# Substitutions in a nanobody against an Emiliania huxleyi U-box protein

Target, a U-box domain-containing protein from Emiliania huxleyi: MRQRWRRERRRKRPPSVEEEEPPADFICPITTEVMVDPVMAADGHAYERTAIERWLATKSTSPLTGEALEFTRLFPSHILRRQIREWRGR

Starting binder, a 123-residue nanobody (VHH): DVQLVESGGGLVQPGGSLRLSCAASGFTSSLHAMGWFRQAPGKEREFIGGILAITNKAYYAVSVKGRFTISRDNSKNTLYLQMNSLRPEDTAVYYCAASDSKIYAPGEGYDYWGQGTLVTVSS

Modelled complex:
Amino acid sequence: MRQRWRRERRRKRPPSVEEEEPPADFICPITTEVMVDPVMAADGHAYERTAIERWLATKSTSPLTGEALEFTRLFPSHILRRQIREWRGR
Amino acid sequence: DVQLVESGGGLVQPGGSLRLSCAASGFTSSLHAMGWFRQAPGKEREFIGGILAITNKAYYAVSVKGRFTISRDNSKNTLYLQMNSLRPEDTAVYYCAASDSKIYAPGEGYDYWGQGTLVTVSS
Repeated sequence: MRQRWRRERRRKRPPSVEEEEPPADFICPITTEVMVDPVMAADGHAYERTAIERWLATKSTSPLTGEALEFTRLFPSHILRRQIREWRGR
Repeated sequence: DVQLVESGGGLVQPGGSLRLSCAASGFTSSLHAMGWFRQAPGKEREFIGGILAITNKAYYAVSVKGRFTISRDNSKNTLYLQMNSLRPEDTAVYYCAASDSKIYAPGEGYDYWGQGTLVTVSS
């Protein structure tokens, strides 16, 4: 009789993100969804890149406070991106 | 249908405090955001602050930061505005607003509005 495989042949099920509330810091204030490509704006808050870029196409104000931004340049948040990816992988 | 009802406005002396309430009812879907706005005579409506339902985190305009506190009673869909250290410049009609849209932005993403409650800060 042949030996049975002892190792699992199937990948782990992905975690159910819908059943866990994401940390507040991972949520884009504009989209209300967990960010994929978080960027920092001049107001000191993180946003989904595509969402804040769309906002800044017609405005120069903070989406959260309505106050003028000193500049419209956006900075990737590599730390936040990593934290979000690790949270999703659970 | 959808209704927002503000209460708690009145006359208060400079340096005083006042607490506003906004009762939300009639929503068929979950709210995404609630917020407070104010409009002084002859001025444009101004965003004061708001709360995002999914995070329950409040955000404030610079003009009121440190003096005003926004909170929400999740069980009652009631939004509160605690106003401290009031100044004559805070005199305005205060409006509650809400959105069931995923887009949240001051003055543009709010589809539902209350009737307003008058706050007068005067000696």

The target site consisted mainly of loop residues, including I27, P29 to T32, K59 and S62 to E67, together with A24, D25, R54 and W55 in helices and H45 in a strand. Numbering is sequential along each chain and follows no antibody scheme.

In the starting binder's CDR2, L52 packed against target P29, T55 against target I27, and Y59 against target H45 and L64, while K57 formed a salt bridge with target D25. In CDR3, A105 rested on target W55 and E108 paired with target K59. Framework residues F47 and V62 met target T65 and E67, respectively.

All structures and binding effects reported here were computed, and none was measured. Each design was made by substitution in the best binder so far, termed the baseline, and compared with it.

## 1. K57H+Y104M

K57H+Y104M left the nanobody a weaker predicted binder. In the baseline, binder K57 formed the salt bridge with target D25, while Y104 in CDR3 only grazed target I30, P63 and L64. The variant could not be placed reliably on the target. Histidine is shorter than lysine and mostly uncharged, so loss of the bridge was a plausible cause, although Y104M may also have contributed.

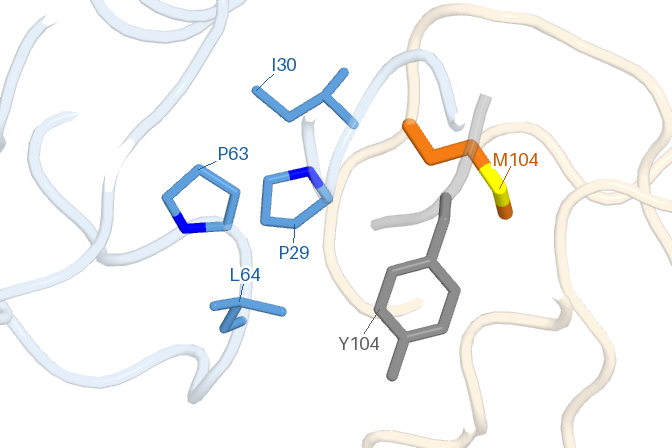
Y104M near target P29, I30, P63 and L64, with the old side chain in gray, the new one in orange and target residues in blue. These views use one predicted model apiece and draw its polar contacts as dashes; the text goes by what most predictions agree on, which may be fewer bonds.

## 2. K102R

With K102R, the binder likely ranked below the baseline. K102 in CDR3 had made only marginal contact with target I30, T31 and T32. Arginine preserves the positive charge in a larger, flatter group, but no dependable binding geometry emerged, and the contacts did not explain the decline.

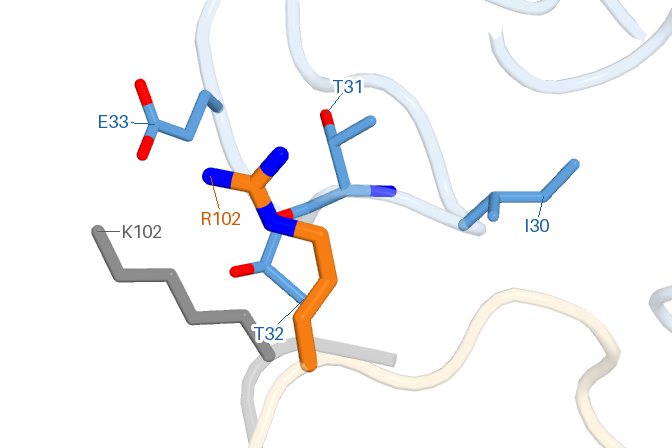
K102R overlaid on the baseline pose, beside target I30, T31, T32 and E33.

## 3. E108D

The E108D variant was predicted to bind the target less tightly than the baseline. E108 in CDR3 had formed a salt bridge with target K59. Aspartate carries the same charge but is one methylene shorter, so it may have reached the lysine less easily. The variant's placement was too uncertain to confirm this.

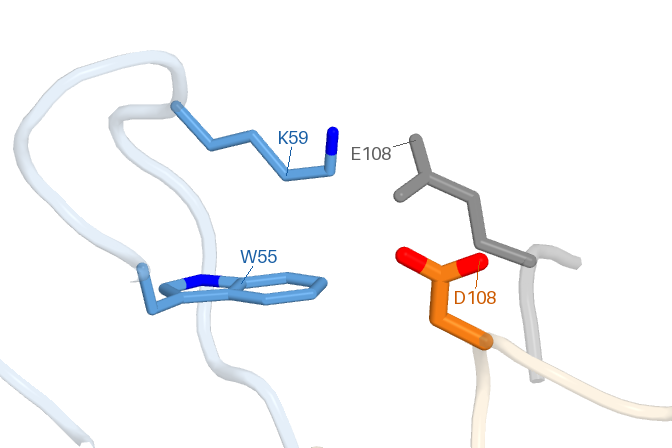
E108D overlaid on the baseline pose, with target W55 and K59.

## 4. L52I+I103L

The computed effect of L52I+I103L was to weaken binding. Binder L52 had packed against target P29, whereas I103 in CDR3 had no persistent target contact, and the new complex could not be modelled with confidence. Both substitutions preserved hydrophobicity but moved a side-chain branch, which suggested that shape mattered at one or both positions.

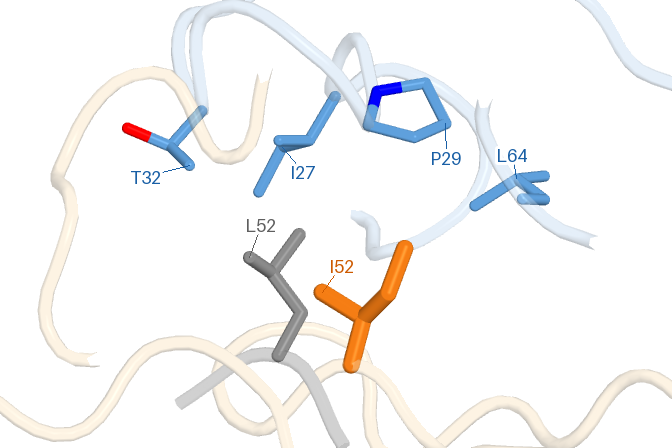
L52I among target I27, P29, T32 and L64.

## 5. Y104D

Y104D made the nanobody a weaker binder in the prediction. Binder Y104 had lain at the edge of target I30, P63 and L64, all nonpolar. The variant had no well-defined pose, but a carboxylate near this patch would be expected to give up water without finding a compensating charge.

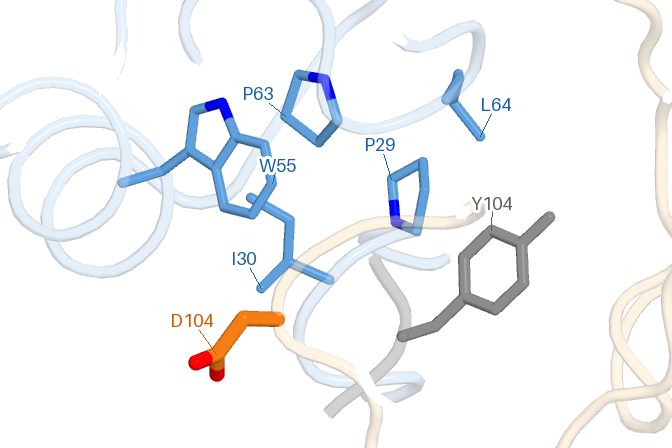
Y104D superposed on the baseline pose, near target P29, I30, W55, P63 and L64.

## 6. I54S+K57H+K102H+Y104V

With I54S+K57H+K102H+Y104V, the binder was predicted to rank below the baseline, which remained the starting design. Of the binder residues replaced, only K57 had a firm interaction, its bridge to target D25. I54 in CDR2 had brushed target I27 and T32, and binder K102 and Y104 were similarly peripheral. No reliable complex was obtained. As in design 1, K57H may have cost the bridge, but its effect was not isolated.

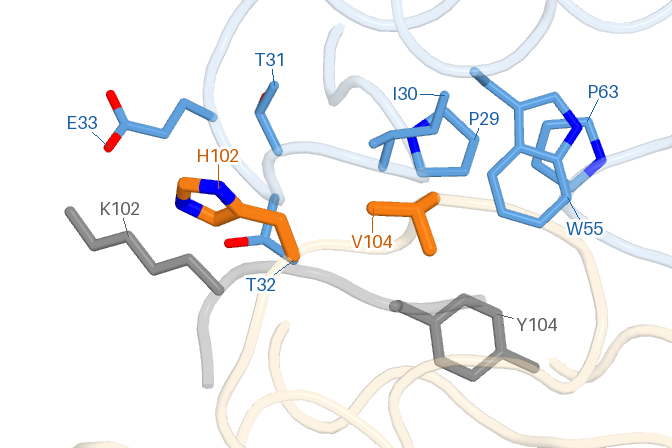
K102H and Y104V superposed on the baseline pose, with target P29 to E33, W55 and P63.

## 7. K102R+I103D+Y104I+G107V

The K102R+I103D+Y104I+G107V variant was predicted to bind far more tightly and became the baseline. All the substitutions lay in CDR3. Binder G107 had made no lasting contact, whereas V107 packed against target W55, P63, L64 and T65 and formed a backbone-to-backbone hydrogen bond with P63. Binder I104 made a similar bond with target I30, in place of the tyrosine's glancing contacts.

Binder R102 gained a hydrogen bond to target T32 and a salt bridge with target E33. Binder D103 lightly touched target I30 and T31, and the unchanged binder E108 now leaned on target W55.

Valine plausibly covered a nonpolar surface that glycine had left open, while also restricting the loop's flexibility. No single substitution could be credited, however. K102R alone had been unfavorable, so any benefit from it apparently depended on the accompanying changes.

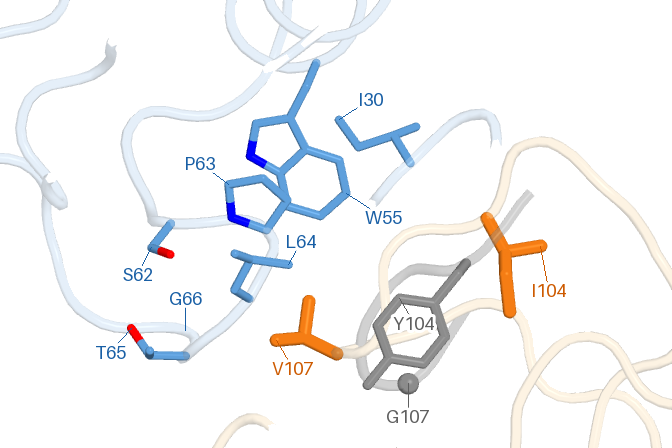
G107V and Y104I with target I30, W55 and S62 to G66, the old binder being laid onto the new pose.

## 8. R102N+D103L

R102N+D103L left a much weaker predicted binder. Binder N102 lost the arginine's bonds to target T32 and E33 and merely skimmed target P29 and I30, while binder L103 packed against target I30 and W55.

The pose shifted. Binder I104 and A105 moved onto target L64, and A105 gained a backbone hydrogen bond with target P63, but binder K57, A105 and P106 lost their packing on target A24, W55 and L64, respectively. The new contacts apparently did not make up for the lost polar bonds and the rearrangement.

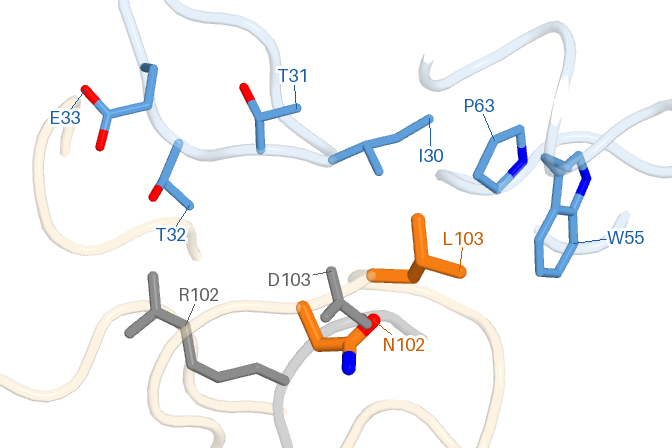
R102N and D103L beside target I30 to E33, W55 and P63.

## 9. H32R+V107G

With H32R+V107G, the predicted ranking fell far below the baseline. H32 in CDR1 had been in slight contact with target T32, while binder V107 had covered target W55, P63, L64 and T65. The variant could not be positioned reliably. Returning to glycine probably removed that packing and loosened CDR3, although a bulky, charged arginine in CDR1 could also have been disruptive.

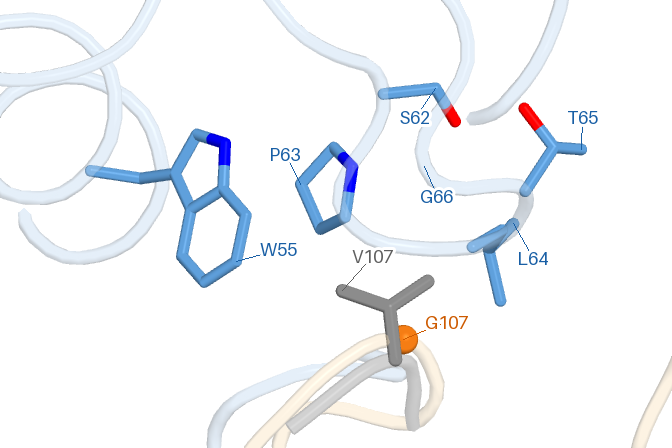
V107G facing target W55 and S62 to G66.

## 10. L52D

The L52D variant was computed to bind far less tightly than the baseline. Binder L52 had rested on the ring of target P29, which offers a nonpolar face and no hydrogen-bond donor. Although no trustworthy pose was found, this single substitution suggested that a short, charged side chain was poorly suited to that part of CDR2.

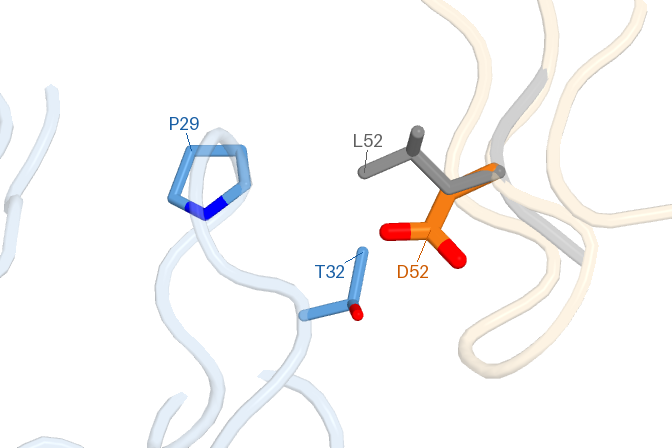
L52D overlaid on the baseline pose, next to target P29 and T32.

## 11. T55I

T55I left predicted binding essentially as it was, and the baseline was retained. Like threonine, isoleucine at this CDR2 position packed against target A24 and I27. Nearby, binder I54 lost its packing on target I27, and binder K57 its packing on target A24. Threonine and isoleucine are both β-branched, and the hydroxyl appeared dispensable.

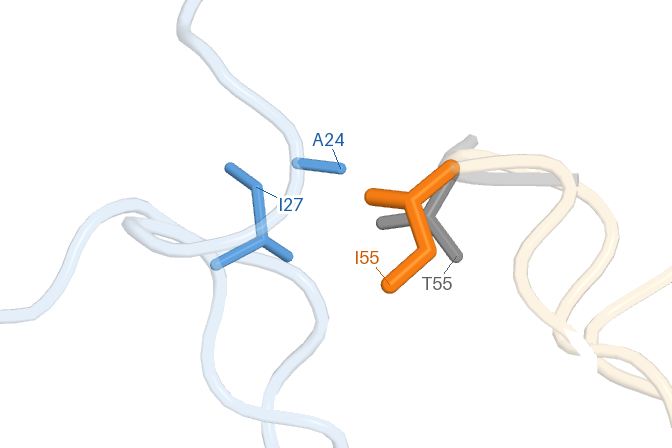
T55I against target A24 and I27.

## 12. L52R+T55V+Y59R+D103E

L52R+T55V+Y59R+D103E produced a binder predicted to be much weaker, with no dependable pose. Binder L52 had covered target P29, and binder Y59 had lain against target H45 and L64, so the arginines introduced charge opposite a largely nonpolar surface. This seemed the likeliest cause. T55V, opposite target A24 and I27, and D103E, near target I30 and T31, were more conservative, but their effects could not be separated.

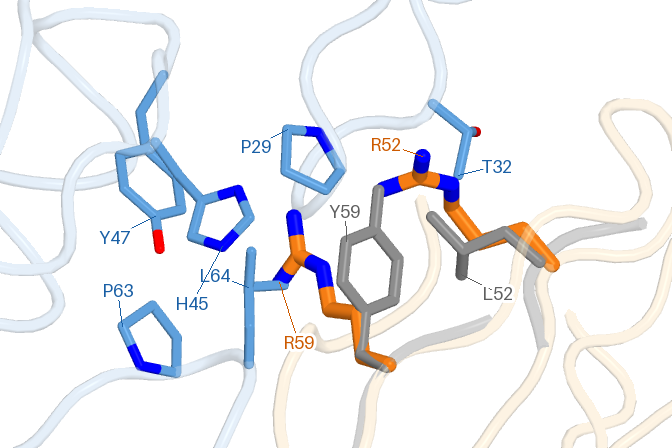
L52R and Y59R overlaid on the baseline pose, with target residues including P29, H45, Y47 and L64.

## 13. L52W+K57N+Y59F+D103Q

With L52W+K57N+Y59F+D103Q, the binder was expected to rank far below the baseline. Binder W52 kept contact with target P29 and also reached target L64. Binder Q103 engaged more closely than the aspartate had, hydrogen bonding to the backbone of target I30 and T31 and packing against T31.

The rest of CDR2 lost contacts. N57 lacked the salt bridge to target D25 and only grazed target A24, F59 kept target L64 but lost H45, and binder I54 and T55 no longer packed against target I27. These losses may have outweighed the gains.

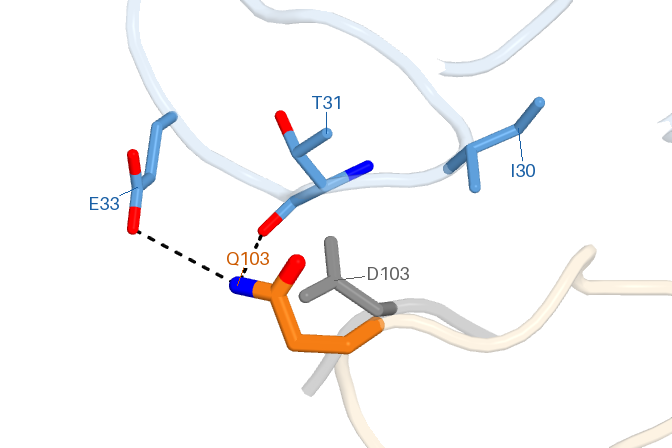
D103Q beside target I30, T31 and E33.

## 14. A53I

The A53I variant was predicted to bind more tightly and was carried forward as the baseline. Neither alanine nor isoleucine at this CDR2 position made sustained contact with the target, so the contacts did not explain the gain. The larger, β-branched side chain may have steadied the loop from within the binder.

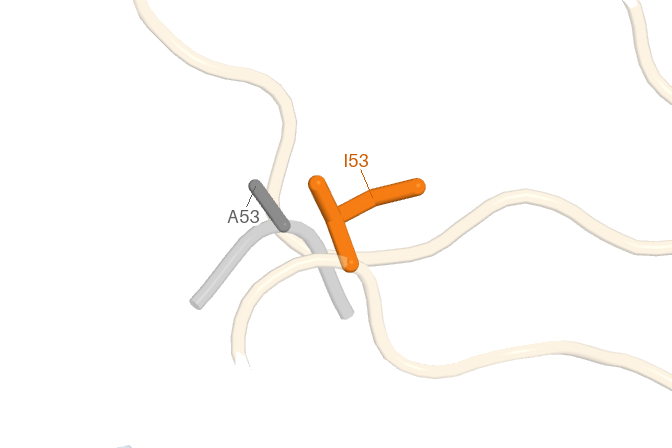
A53I, with no target residue near enough to be shown.

## 15. L52I+P106D

The modelled effect of L52I+P106D was to weaken binding greatly. P106 in CDR3 had nestled against target P29, I30 and L64, and binder L52 also contacted P29. The variant's position was uncertain. Aspartate would remove proline's backbone constraint and bring charge to a hydrophobic patch, but L52I, also present in the unfavorable design 4, may have shared responsibility.

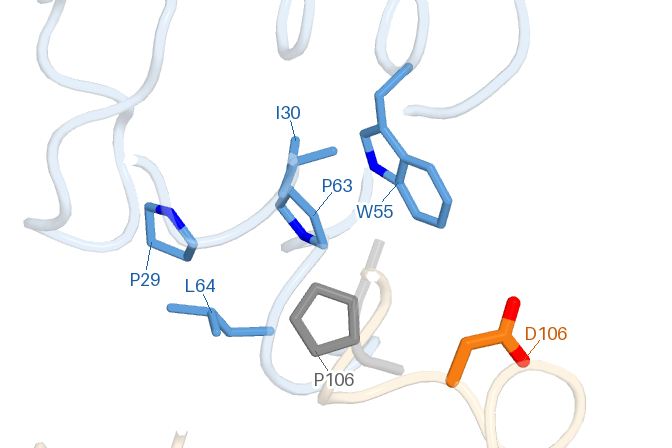
P106D superposed on the baseline pose, among target P29, I30, W55, P63 and L64.

## 16. V107L

V107L left the nanobody a weaker predicted binder. Binder L107 retained valine's packing against target W55, P63 and T65 and the backbone hydrogen bond with P63, but touched target L64 instead of G66. The adjacent binder P106 lost its packing on target I30. The longer side chain may have displaced CDR3, suggesting that this position depended on fit as well as hydrophobicity.

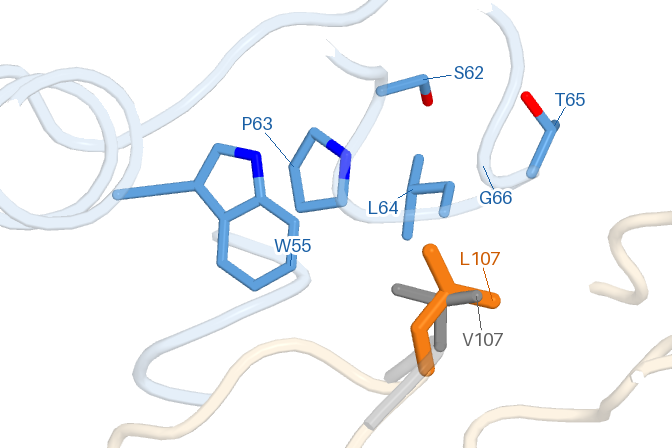
V107L against target W55 and S62 to G66.

## 17. S99V+D100R

With S99V+D100R, the binder was predicted to rank above the baseline, and both substitutions were kept. Neither CDR3 position had a stable target contact before or after. Elsewhere, binder I54 and R102 gained packing on target T32, and binder I104 regained the backbone hydrogen bond with target I30 seen in design 7. Binder P106 lost its packing on target P29 and I30. The benefit was probably indirect, through loop conformation, and could not be assigned to either substitution.

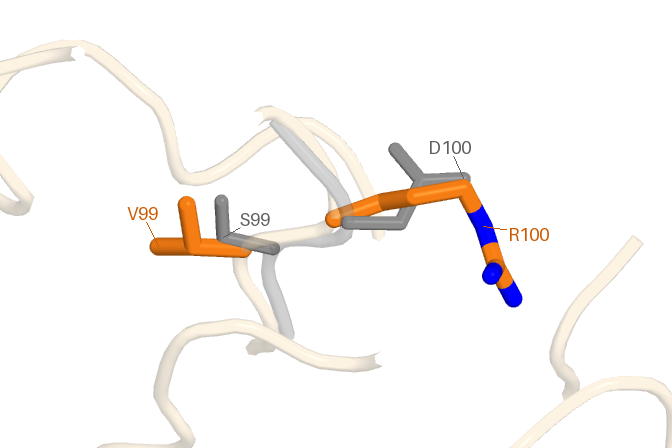
S99V and D100R, with no target residue near enough to be shown.

## Final design and target preferences

Design 17 was the best overall and was predicted to bind far better than the starting nanobody. It carried A53I+S99V+D100R+K102R+I103D+Y104I+G107V, and its interface was modelled with confidence.

Final sequence: DVQLVESGGGLVQPGGSLRLSCAASGFTSSLHAMGWFRQAPGKEREFIGGILIITNKAYYAVSVKGRFTISRDNSKNTLYLQMNSLRPEDTAVYYCAAVRSRDIAPVEGYDYWGQGTLVTVSS

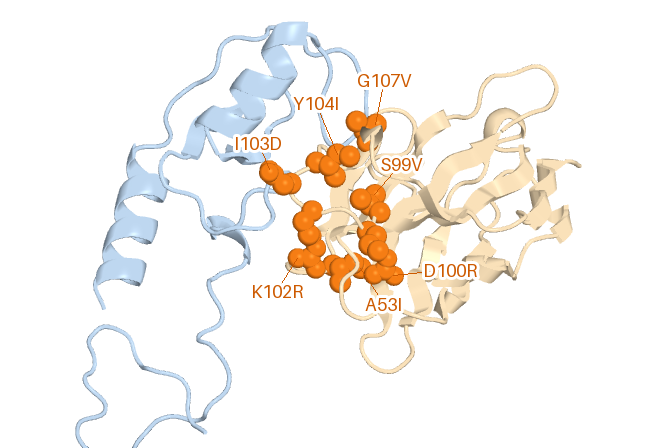
The whole final complex, with the target in pale blue, the binder in pale orange and side chains that differ from the start as orange spheres.

The predictions favored a CDR3 that combined backbone hydrogen bonding with compact nonpolar packing. Binder D103 and I104 bonded to the main chain of target I30, and binder V107 to that of target P63. Binder A105, P106 and V107 together covered target W55, P63 and L64, with valine preferred to leucine at 107. Binder H32, I54 and R102 gathered around target T32, although arginine at 102 was favored only alongside other CDR3 substitutions.

In CDR2, the favored arrangement placed leucine at 52 on target P29, threonine or isoleucine at 55 on target A24 and I27, and tyrosine at 59 on target L64. Long charged side chains suited positions with an opposite charge in reach, namely binder K57 for target D25 and binder E108 for target K59. Framework F47 and V62 kept their contacts with target T65 and E67. Positions outside the contact surface also mattered, as A53I and the S99V+D100R pair showed.

The predictions argued against shortening binder E108 and against aspartate at binder positions 52 and 104, which faced nonpolar target residues. Less directly, since the evidence came from combined substitutions, they disfavored removing the binder's positive charge at 57 or 102, adding charge at 59 or 106, and returning to glycine at 107.